Side-chain recognition at a strand edge of a Thermococcus NTP transferase domain

An exposed β-strand poses a double chemical problem: a partner has to satisfy its backbone hydrogen bonds while fitting side chains against the largely nonpolar surface around it. The target here, an NTP transferase domain-containing protein from Thermococcus sp., offers such a strand with helices alongside. All structures and binding effects described are computed, not measured.

Target sequence, possibly one domain of the protein: MAMPKTAVILAAGLGTRMGGKPKGLLKVAGREILYRTMTLLQRNGVERFVIVTNERYAPLYREFLERHGFTAELVINPEPEKGNGHSLHLAKGTVSGKFVLVMSDHVYS

Starting binder, a 69-residue minibinder: MSKKRRIRGPLVLIADSSTEEAFEEAIKLIERMADNMTAEEKAKLMREMSKKSPYFSVMELPFEVEEEQ

Here is the predicted structure of the unmutated complex.
């Protein structure tokens, strides 16, 4: 099976357990979790990223993308309290066919 | 948390937006992945759903990143 070219990253959660910081931008050993995820996905064939975030965190994600030279479409979930299902719904128009679906703090053990 | 090692890469979910039904199944799966679930618990659910449902696949990616966790 070929890797889809588009990935949707769900990053609208408020992250209260993490001191109110975006979980994907937390650093592990000096590198953001999201940097690791996007780099791995690009290495495996993903060409296009859609990041669903919230109004509070969008500027932080924009700065992150610029700092690392990533390109991504940002979709704003104005109601992040409705959860990740709502965030994915808001991204529906940005994808067609198969896509990679990840959370911003996704997976790593 | 920094060590040089090779591990099996993260498990990624591949979903489908070709039909309303497929996309709704992706929404349902994501809604079941609560914030308090560990990565291991989420991976187990993703594997389970990929076996039960034609709308999902999982793929393990090689993880070659040195120690910077």
């Amino acid at each position: 099976m070929a890797m889809p070219k588009t990935a949707v990253i769900l990053a609208a959660g408020l992250g209260t357990r993490m001191g109110g910081k975006p979980k994907g931008l937390l650093k592990v050993a000096g590198r953001e979790i999201l940097y690791r995820t996007m780099t791995l996905l690009q290495r495996n064939g993903v060409e296009r990223f859609v990041i669903v975030t919230n109004e509070r965190y969008a500027p932080l994600y924009r700065e992150f993308l610029e700092r690392h030279g990533f390109t991504a479409e940002l979709v704003i979930n104005p109601e992040p309290e409705k959860g990740n299902g709502h965030s994915l719904h808001l991204a529906k128009g940005t994808v067609s066919g198969k896509f990679v679906l990840v959370m911003s703090d996704h997976v790593y053990s | 948390m920094s060590k040089k090692r090779r591990i099996r890469g993260p498990l990624v979910l591949i979903a489908d937006s070709s039909t309303e039904e497929a996309f709704e199944e992706a929404i349902k799966l994501i809604e079941r992945m609560a914030d308090n679930m560990t990565a291991e618990e989420k991976a187990k659910l993703m594997r389970e759903m990929s076996k039960k449902s034609p709308y999902f696949s999982v793929m393990e990616l090689p993880f070659e990143v040195e120690e910077e966790q």

The binder's first strand pairs with target Phe99 and Leu101, its first helix lies against target Leu88 and its neighbours, and its second strand covers target Met1, Met3 and Leu40. Each candidate is an edited binder, compared with the parent sequence, meaning the best design so far.

1. According to the prediction, tryptophan in place of both Ser17 and Ala39 makes the binder far worse at holding the target. The loop serine donates hydrogen bonds to the backbone of target Ser96 and Gly97. The indole gives up these side-chain bonds and spreads onto target Leu88 and Lys92, while Trp39, in the second helix, bonds to the backbone of target His106. Crowding is plausible at either position.

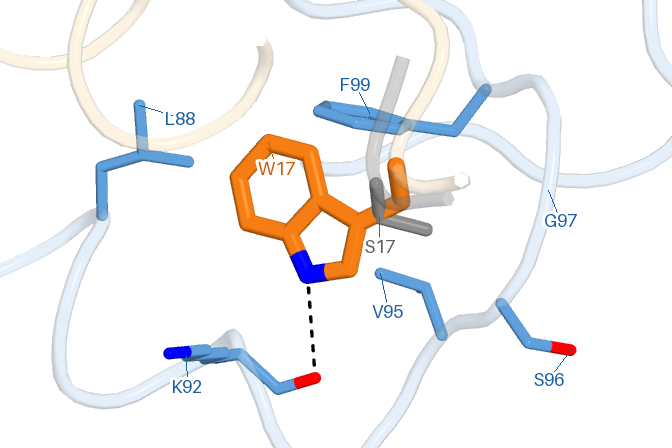
Tryptophan in place of Ser17 near target Leu88, Lys92 and Phe99, with the old side chain gray, the new one orange and target residues blue. Only one of the repeated predictions is pictured each time, with dashes for its possible hydrogen bonds; some don't hold up in repeat predictions, and the text doesn't count them.

2. The mutant with alanine in place of Ser17 and proline in place of Glu68 is classified as affinity-neutral in the prediction. Ala17 lacks the hydroxyl but keeps the main-chain bond to target Gly97 and touches Val95, Ser96 and Phe99. Position 68 has no steady target contact. Small size may matter more at 17 than side-chain hydrogen bonding.

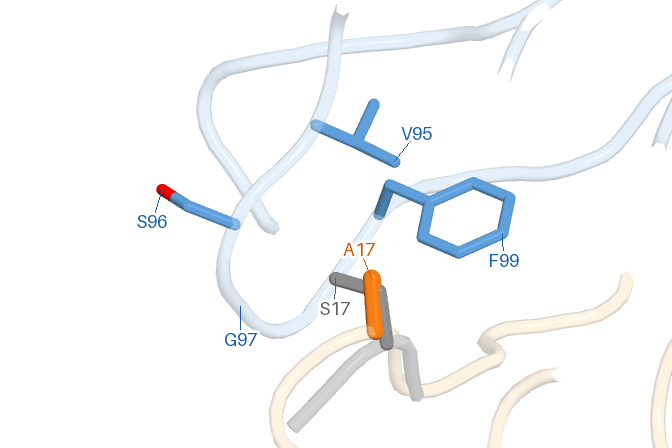
Alanine in place of Ser17, beside target Val95, Ser96, Gly97 and Phe99.

3. With valine in place of Leu61 and glutamate in place of Pro62, the binder's predicted rank is alongside the parent sequence. On the second strand, the shorter valine loses target Met3 but still meets Leu40 and Asn44. Position 62 only grazes the target in either form.

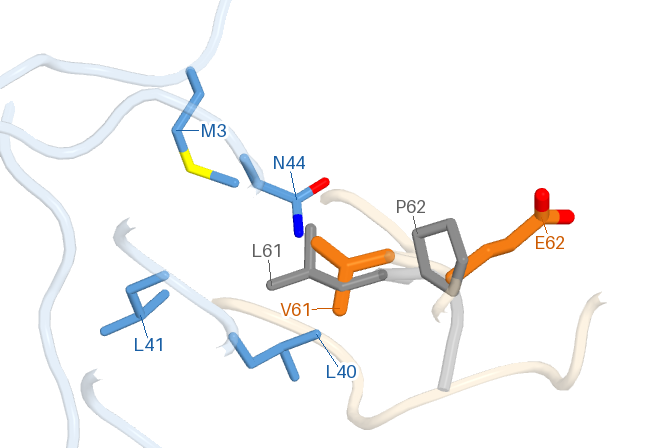
Valine in place of Leu61 and glutamate in place of Pro62, near target Met3, Leu40 and Asn44.

4. Methionine in place of Ala26 and lysine in place of Ile27 are predicted to weaken the binder's hold greatly. In the first helix, Met26 reaches target Leu88 and Leu101, but Lys27 loses the isoleucine's contact with target Gly85. A glycine leaves room for close nonpolar packing, which a flexible, charged chain probably supplies poorly. Either edit could be responsible.

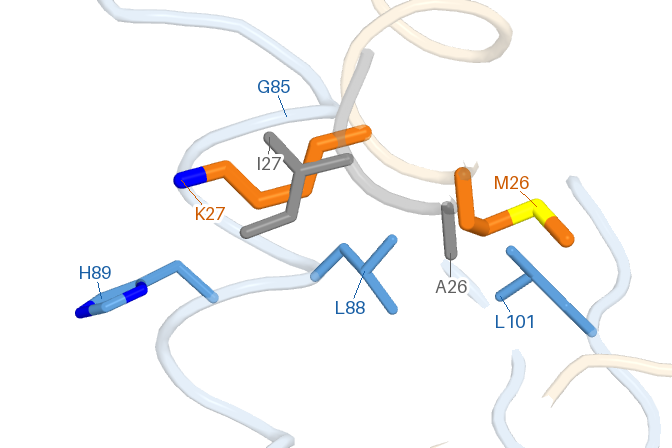
Methionine in place of Ala26 and lysine in place of Ile27, with target Gly85, Leu88, His89 and Leu101.

5. The mutant with phenylalanine in place of Leu11 and serine in place of Asp16 is computed to be affinity-reducing. Both first-strand positions merely brush the target, before and after. Neighbouring Ser17 loses its contact with target Phe99, but the contacts offer little further explanation.

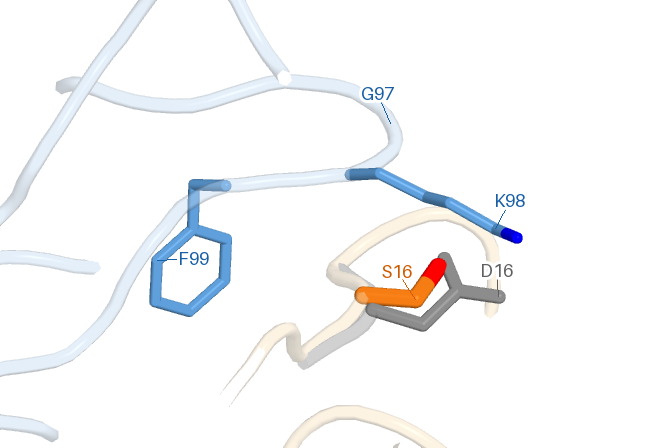
Serine in place of Asp16, near target Gly97, Lys98 and Phe99.

6. With arginine in place of both Leu13 and Gln69, the binder is expected to rank far below the parent sequence. Arg13 retains the strand's backbone bond to target Leu101 but loses the leucine-to-leucine packing. Since terminal position 69 makes no steady contact, a charge at this nonpolar spot is the likelier cause.

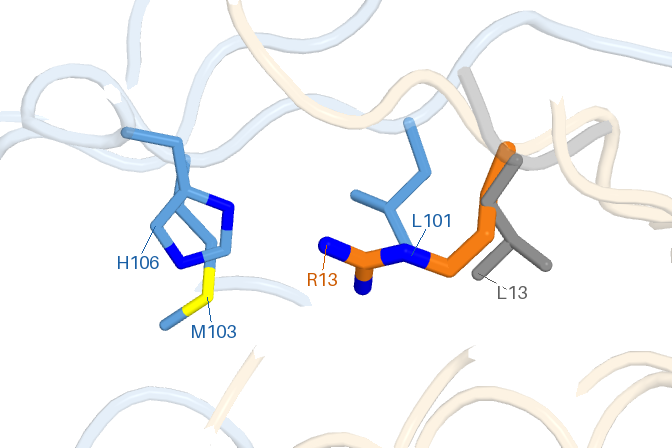
Arginine in place of Leu13, with target Leu101, Met103 and His106.

7. According to the prediction, histidine in place of Met46 and isoleucine in place of Leu61 make the binder much worse at holding the target. Ile61 keeps target Leu40 but loses Met3 and Asn44. Valine, also β-branched, is tolerated here, so suspicion extends to position 46, which lies off the interface in the second helix and may support the binder's fold.

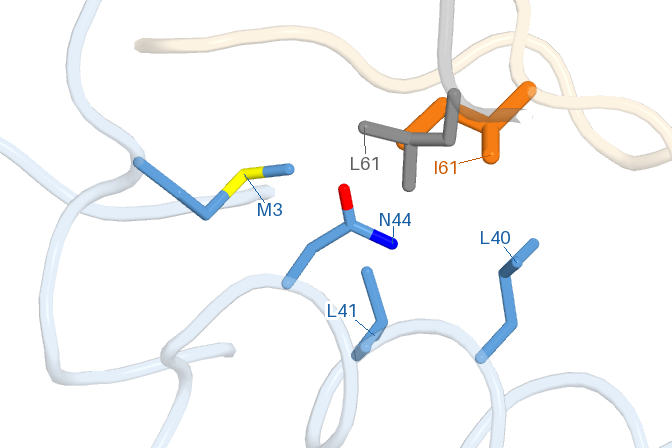
Isoleucine in place of Leu61, near target Met3, Leu40, Leu41 and Asn44.

8. The mutant with alanine in place of Glu20 and proline in place of Asp35 is predicted to be strongly affinity-reducing. Alanine cannot continue the first helix's salt bridge to target Lys92, and proline restricts a loop that hardly meets the target. The binder shifts position, and either change could underlie the loss.

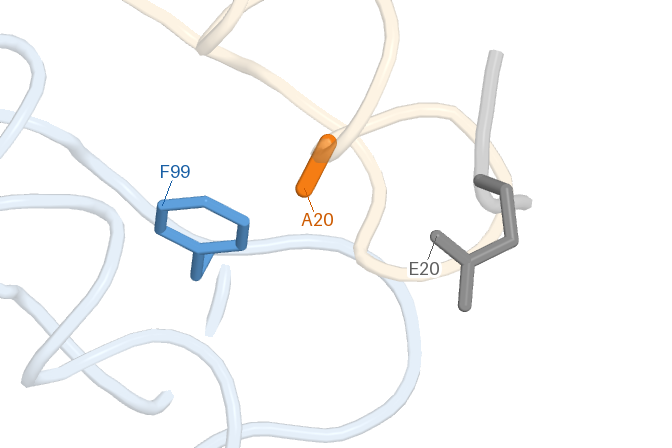
Alanine in place of Glu20, with target Phe99 and the old binder laid onto the new pose.

9. With glutamate in place of Ile14 and threonine in place of Ser17, the modelled binder ranks well below the parent sequence. Glu14 touches target Pro4 but loses Lys98, forming no salt bridge despite the opposite charges. Thr17 still bonds to target Gly97 but loses Val95 and Ser96. Both lost nonpolar packing and the added methyl group may contribute.

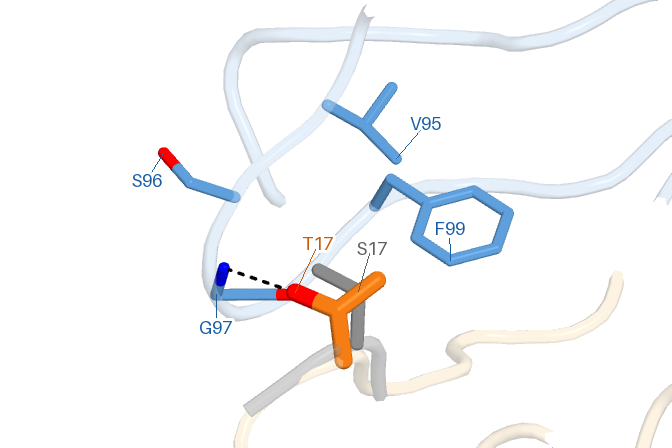
Threonine in place of Ser17, beside target Val95, Ser96, Gly97 and Phe99.

10. Phenylalanine in place of Glu68 and aspartate in place of Gln69 leave the binder's predicted hold about the same. Neither C-terminal position engages the target steadily, so the aromatic ring and the carboxylate apparently find no partner.

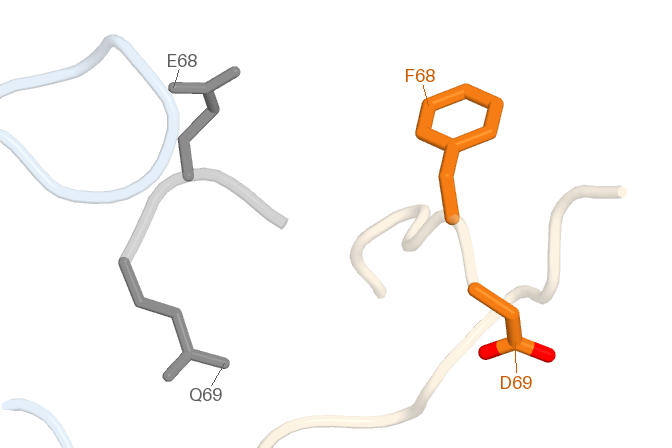
Phenylalanine in place of Glu68 and aspartate in place of Gln69, with the old binder laid onto the new pose and no target residue nearby.

11. The mutant with glutamate in place of Asp35 and aspartate in place of Glu68 is computed to be affinity-neutral. Both edits conserve charge at peripheral positions, and only a marginal approach of Asp35 to target Lys23 disappears there.

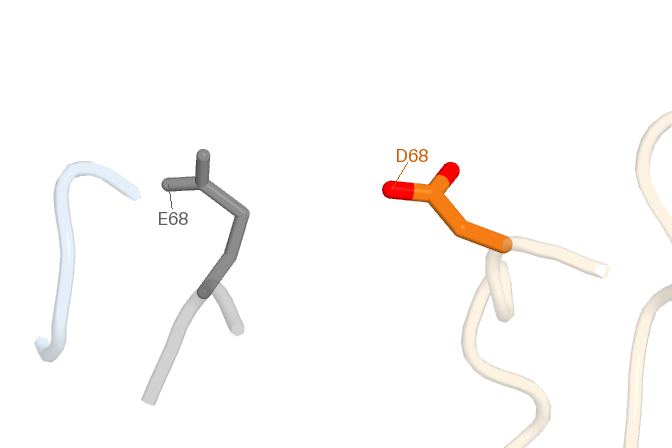
Aspartate in place of Glu68, with the old binder laid onto the new pose and no target residue nearby.

12. With arginine in place of Ser57 and tyrosine in place of Met59, the binder's predicted rank falls below the parent sequence. Arg57 still touches target Met1, but Tyr59 keeps only Met3 of the methionines its predecessor spans. A rigid ring may follow the target's N-terminus less well than a flexible thioether chain.

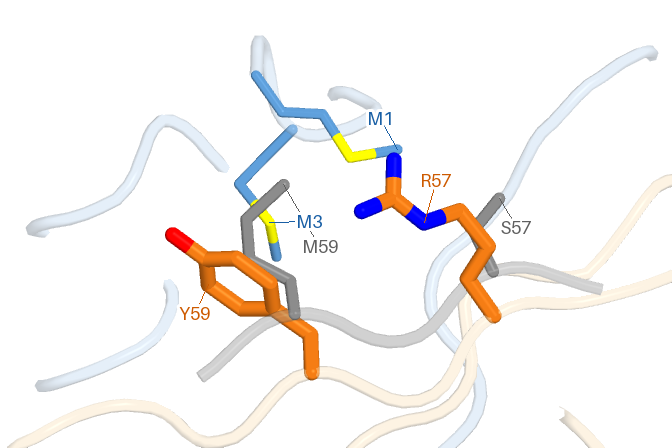
Arginine in place of Ser57 and tyrosine in place of Met59, with target Met1 and Met3.

13. According to the prediction, lysine in place of Met46 and glutamate in place of Gln69 make the binder worse at holding the target. Neither makes steady contact, yet the second strand loses some packing on target Met1 and Met3. Position 69 accepts an acid in candidate 10, so a structural role for Met46 is again the likelier explanation.

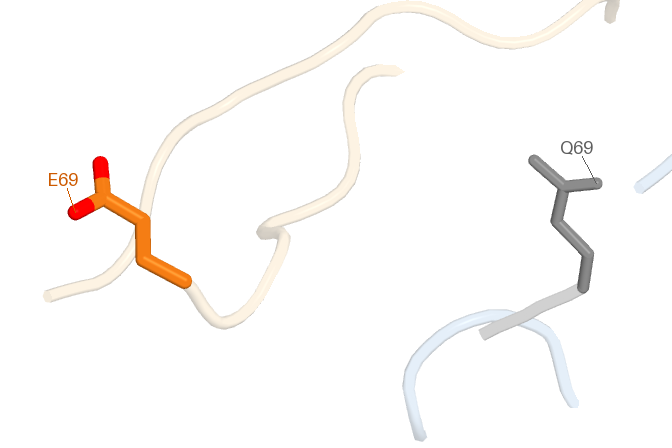
Glutamate in place of Gln69, with the old binder laid onto the new pose and no target residue nearby.

14. The mutant with tyrosine in place of Gly9 and proline in place of Leu11 is classified as affinity-enhancing in the prediction. Where glycine makes no steady contact, Tyr9 rests on target Arg36 and Leu40. Pro11 only skims target Tyr108, but binder Arg8 gains a backbone bond to that residue. The edits may jointly seat the start of the first strand better. This candidate becomes the parent sequence.

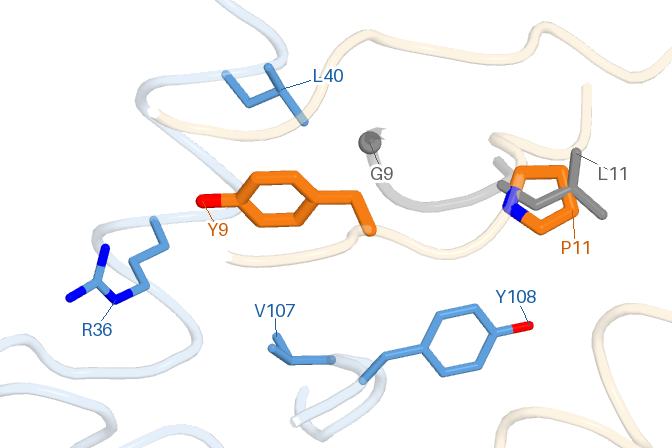
Tyrosine in place of Gly9 and proline in place of Leu11, near target Arg36, Leu40, Val107 and Tyr108.

15. With tyrosine in place of Ala15 and methionine in place of Ile27, the binder is expected to rank far below the parent sequence. Tyr15 keeps alanine's backbone bond and packing with target Phe99, so its bulk brings no new partner. Met27, like lysine earlier, loses target Gly85, suggesting that isoleucine's shape matters as well as its hydrophobicity.

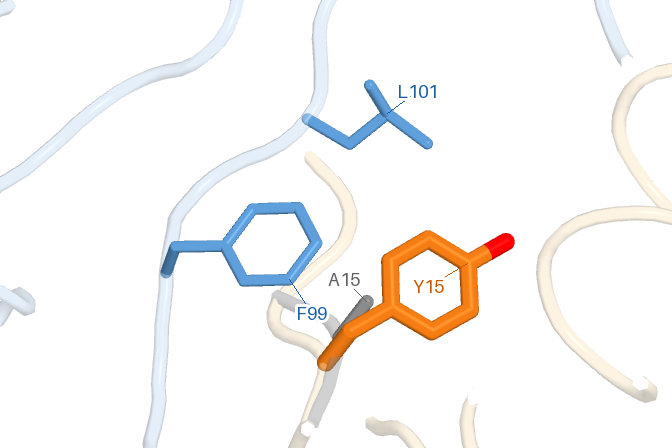
Tyrosine in place of Ala15, with target Phe99 and Leu101.

16. Leucine in place of both Ser17 and Ala39 is predicted to loosen the binder's hold greatly. Leu17 retains target Phe99 but loses Val95 and all hydrogen bonding to Ser96 and Gly97. Leu39 adds target Val107 to its contact with Tyr108. Every enlargement at 17 accompanies a large loss, although each comes with another edit.

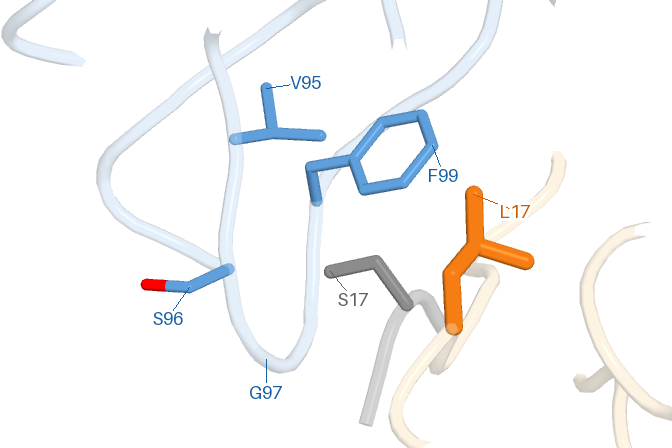
Leucine in place of Ser17, beside target Val95, Ser96, Gly97 and Phe99.

17. The mutant with glutamine in place of Pro10 and arginine in place of Lys44 is computed to be affinity-enhancing. Position 10 exchanges target His106 for Leu40 and Tyr108, while position 44 stays off the interface. Glutamine's reach and freer backbone may suit this strand, though the edits are not separated. Binder Arg8 moves from target Tyr108 to Ser109, and Tyr9 leaves target Arg36. This candidate becomes the parent sequence.

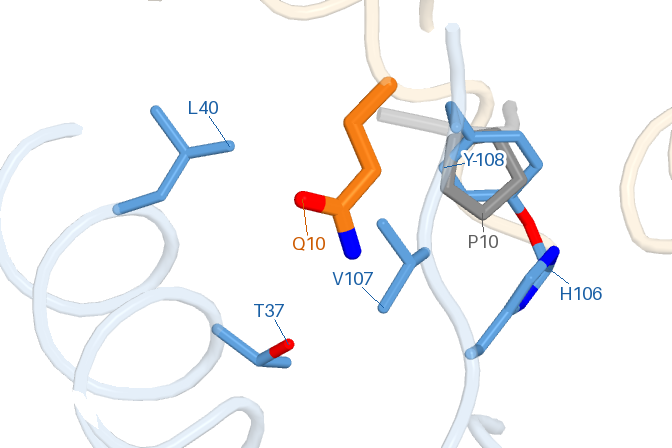
Glutamine in place of Pro10, with target Leu40, His106 and Tyr108.

18. With proline in place of Ala39 and lysine in place of Glu40, the modelled binder ranks alongside the parent sequence. Pro39 settles on target Val107, and Lys40 loses a glancing contact with target Ser109. This edge of the second helix seems to contribute little.

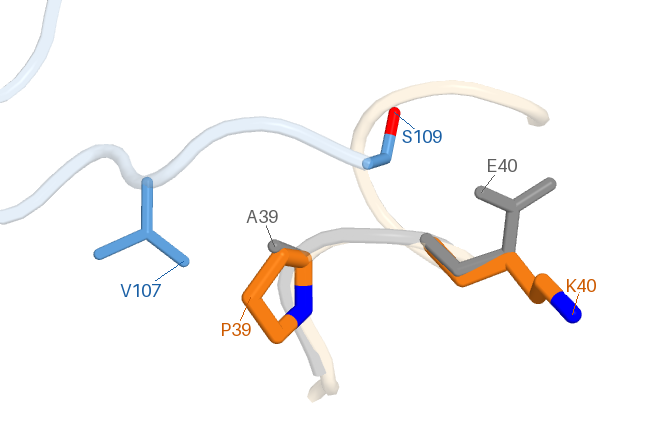
Proline in place of Ala39 and lysine in place of Glu40, near target Val107 and Ser109.

19. According to the prediction, phenylalanine in place of Pro11 and leucine in place of Ile14 make the binder worse at holding the target. Phe11 keeps target Tyr108 and adds packing and a backbone bond with His106, while Leu14 loses target Met1 and Lys98, retaining Pro4. Both replacements of Ile14 lose the target lysine, and both candidates with Phe11 decline, so neither edit can be singled out.

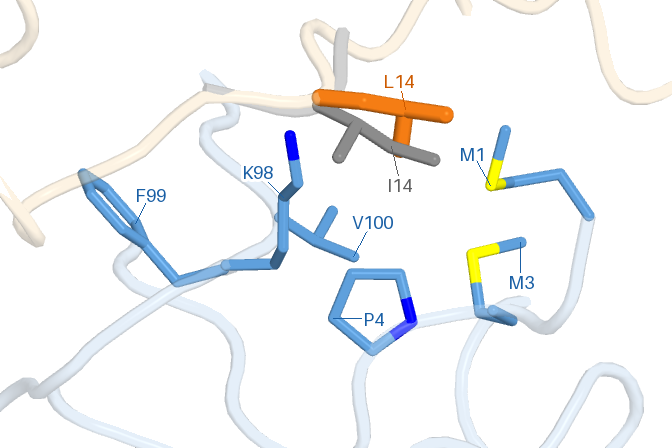
Leucine in place of Ile14, near target Met1, Pro4 and Lys98.

The best design is candidate 17, which carries Tyr9, Gln10, Pro11 and Arg44. It is predicted to bind better than the starting sequence, with a confidently modelled interface.

Final sequence: MSKKRRIRYQPVLIADSSTEEAFEEAIKLIERMADNMTAEEKARLMREMSKKSPYFSVMELPFEVEEEQ

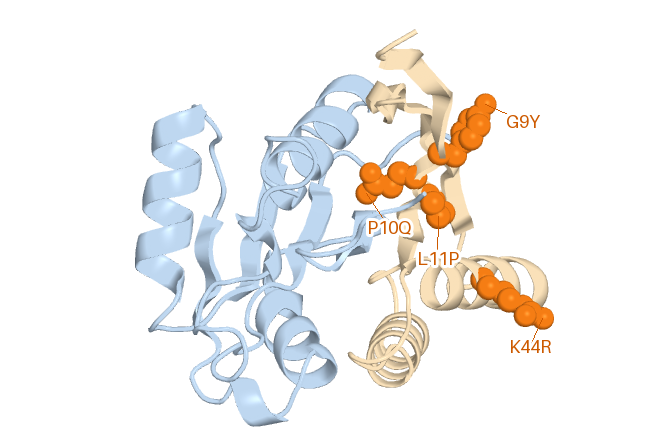
The final complex, with the target pale blue, the binder pale orange and side chains that differ from the start as orange spheres.

Because edits come in pairs, individual preferences remain inferences. The predictions favor a binder strand paired with target Phe99 and Leu101, bearing nonpolar Val12, Leu13 and Ile14, a small Ala15, and serine or alanine at 17. On the first helix they favor Glu20 opposite target Lys92 and Ile27 against target Gly85, with the unvaried Phe23 and Ile30 covering the nonpolar surface nearby. The second strand suits flexible Met59 and leucine or valine at 61. The predicted gains come with Tyr9, Gln10 and Pro11, near target Leu40 and Tyr108, although Tyr9 keeps no steady contact in the final model. The predictions disfavor bulk at 15 or 17, phenylalanine at 11, charge at 13, 14 or 27, and polar replacements for Met46.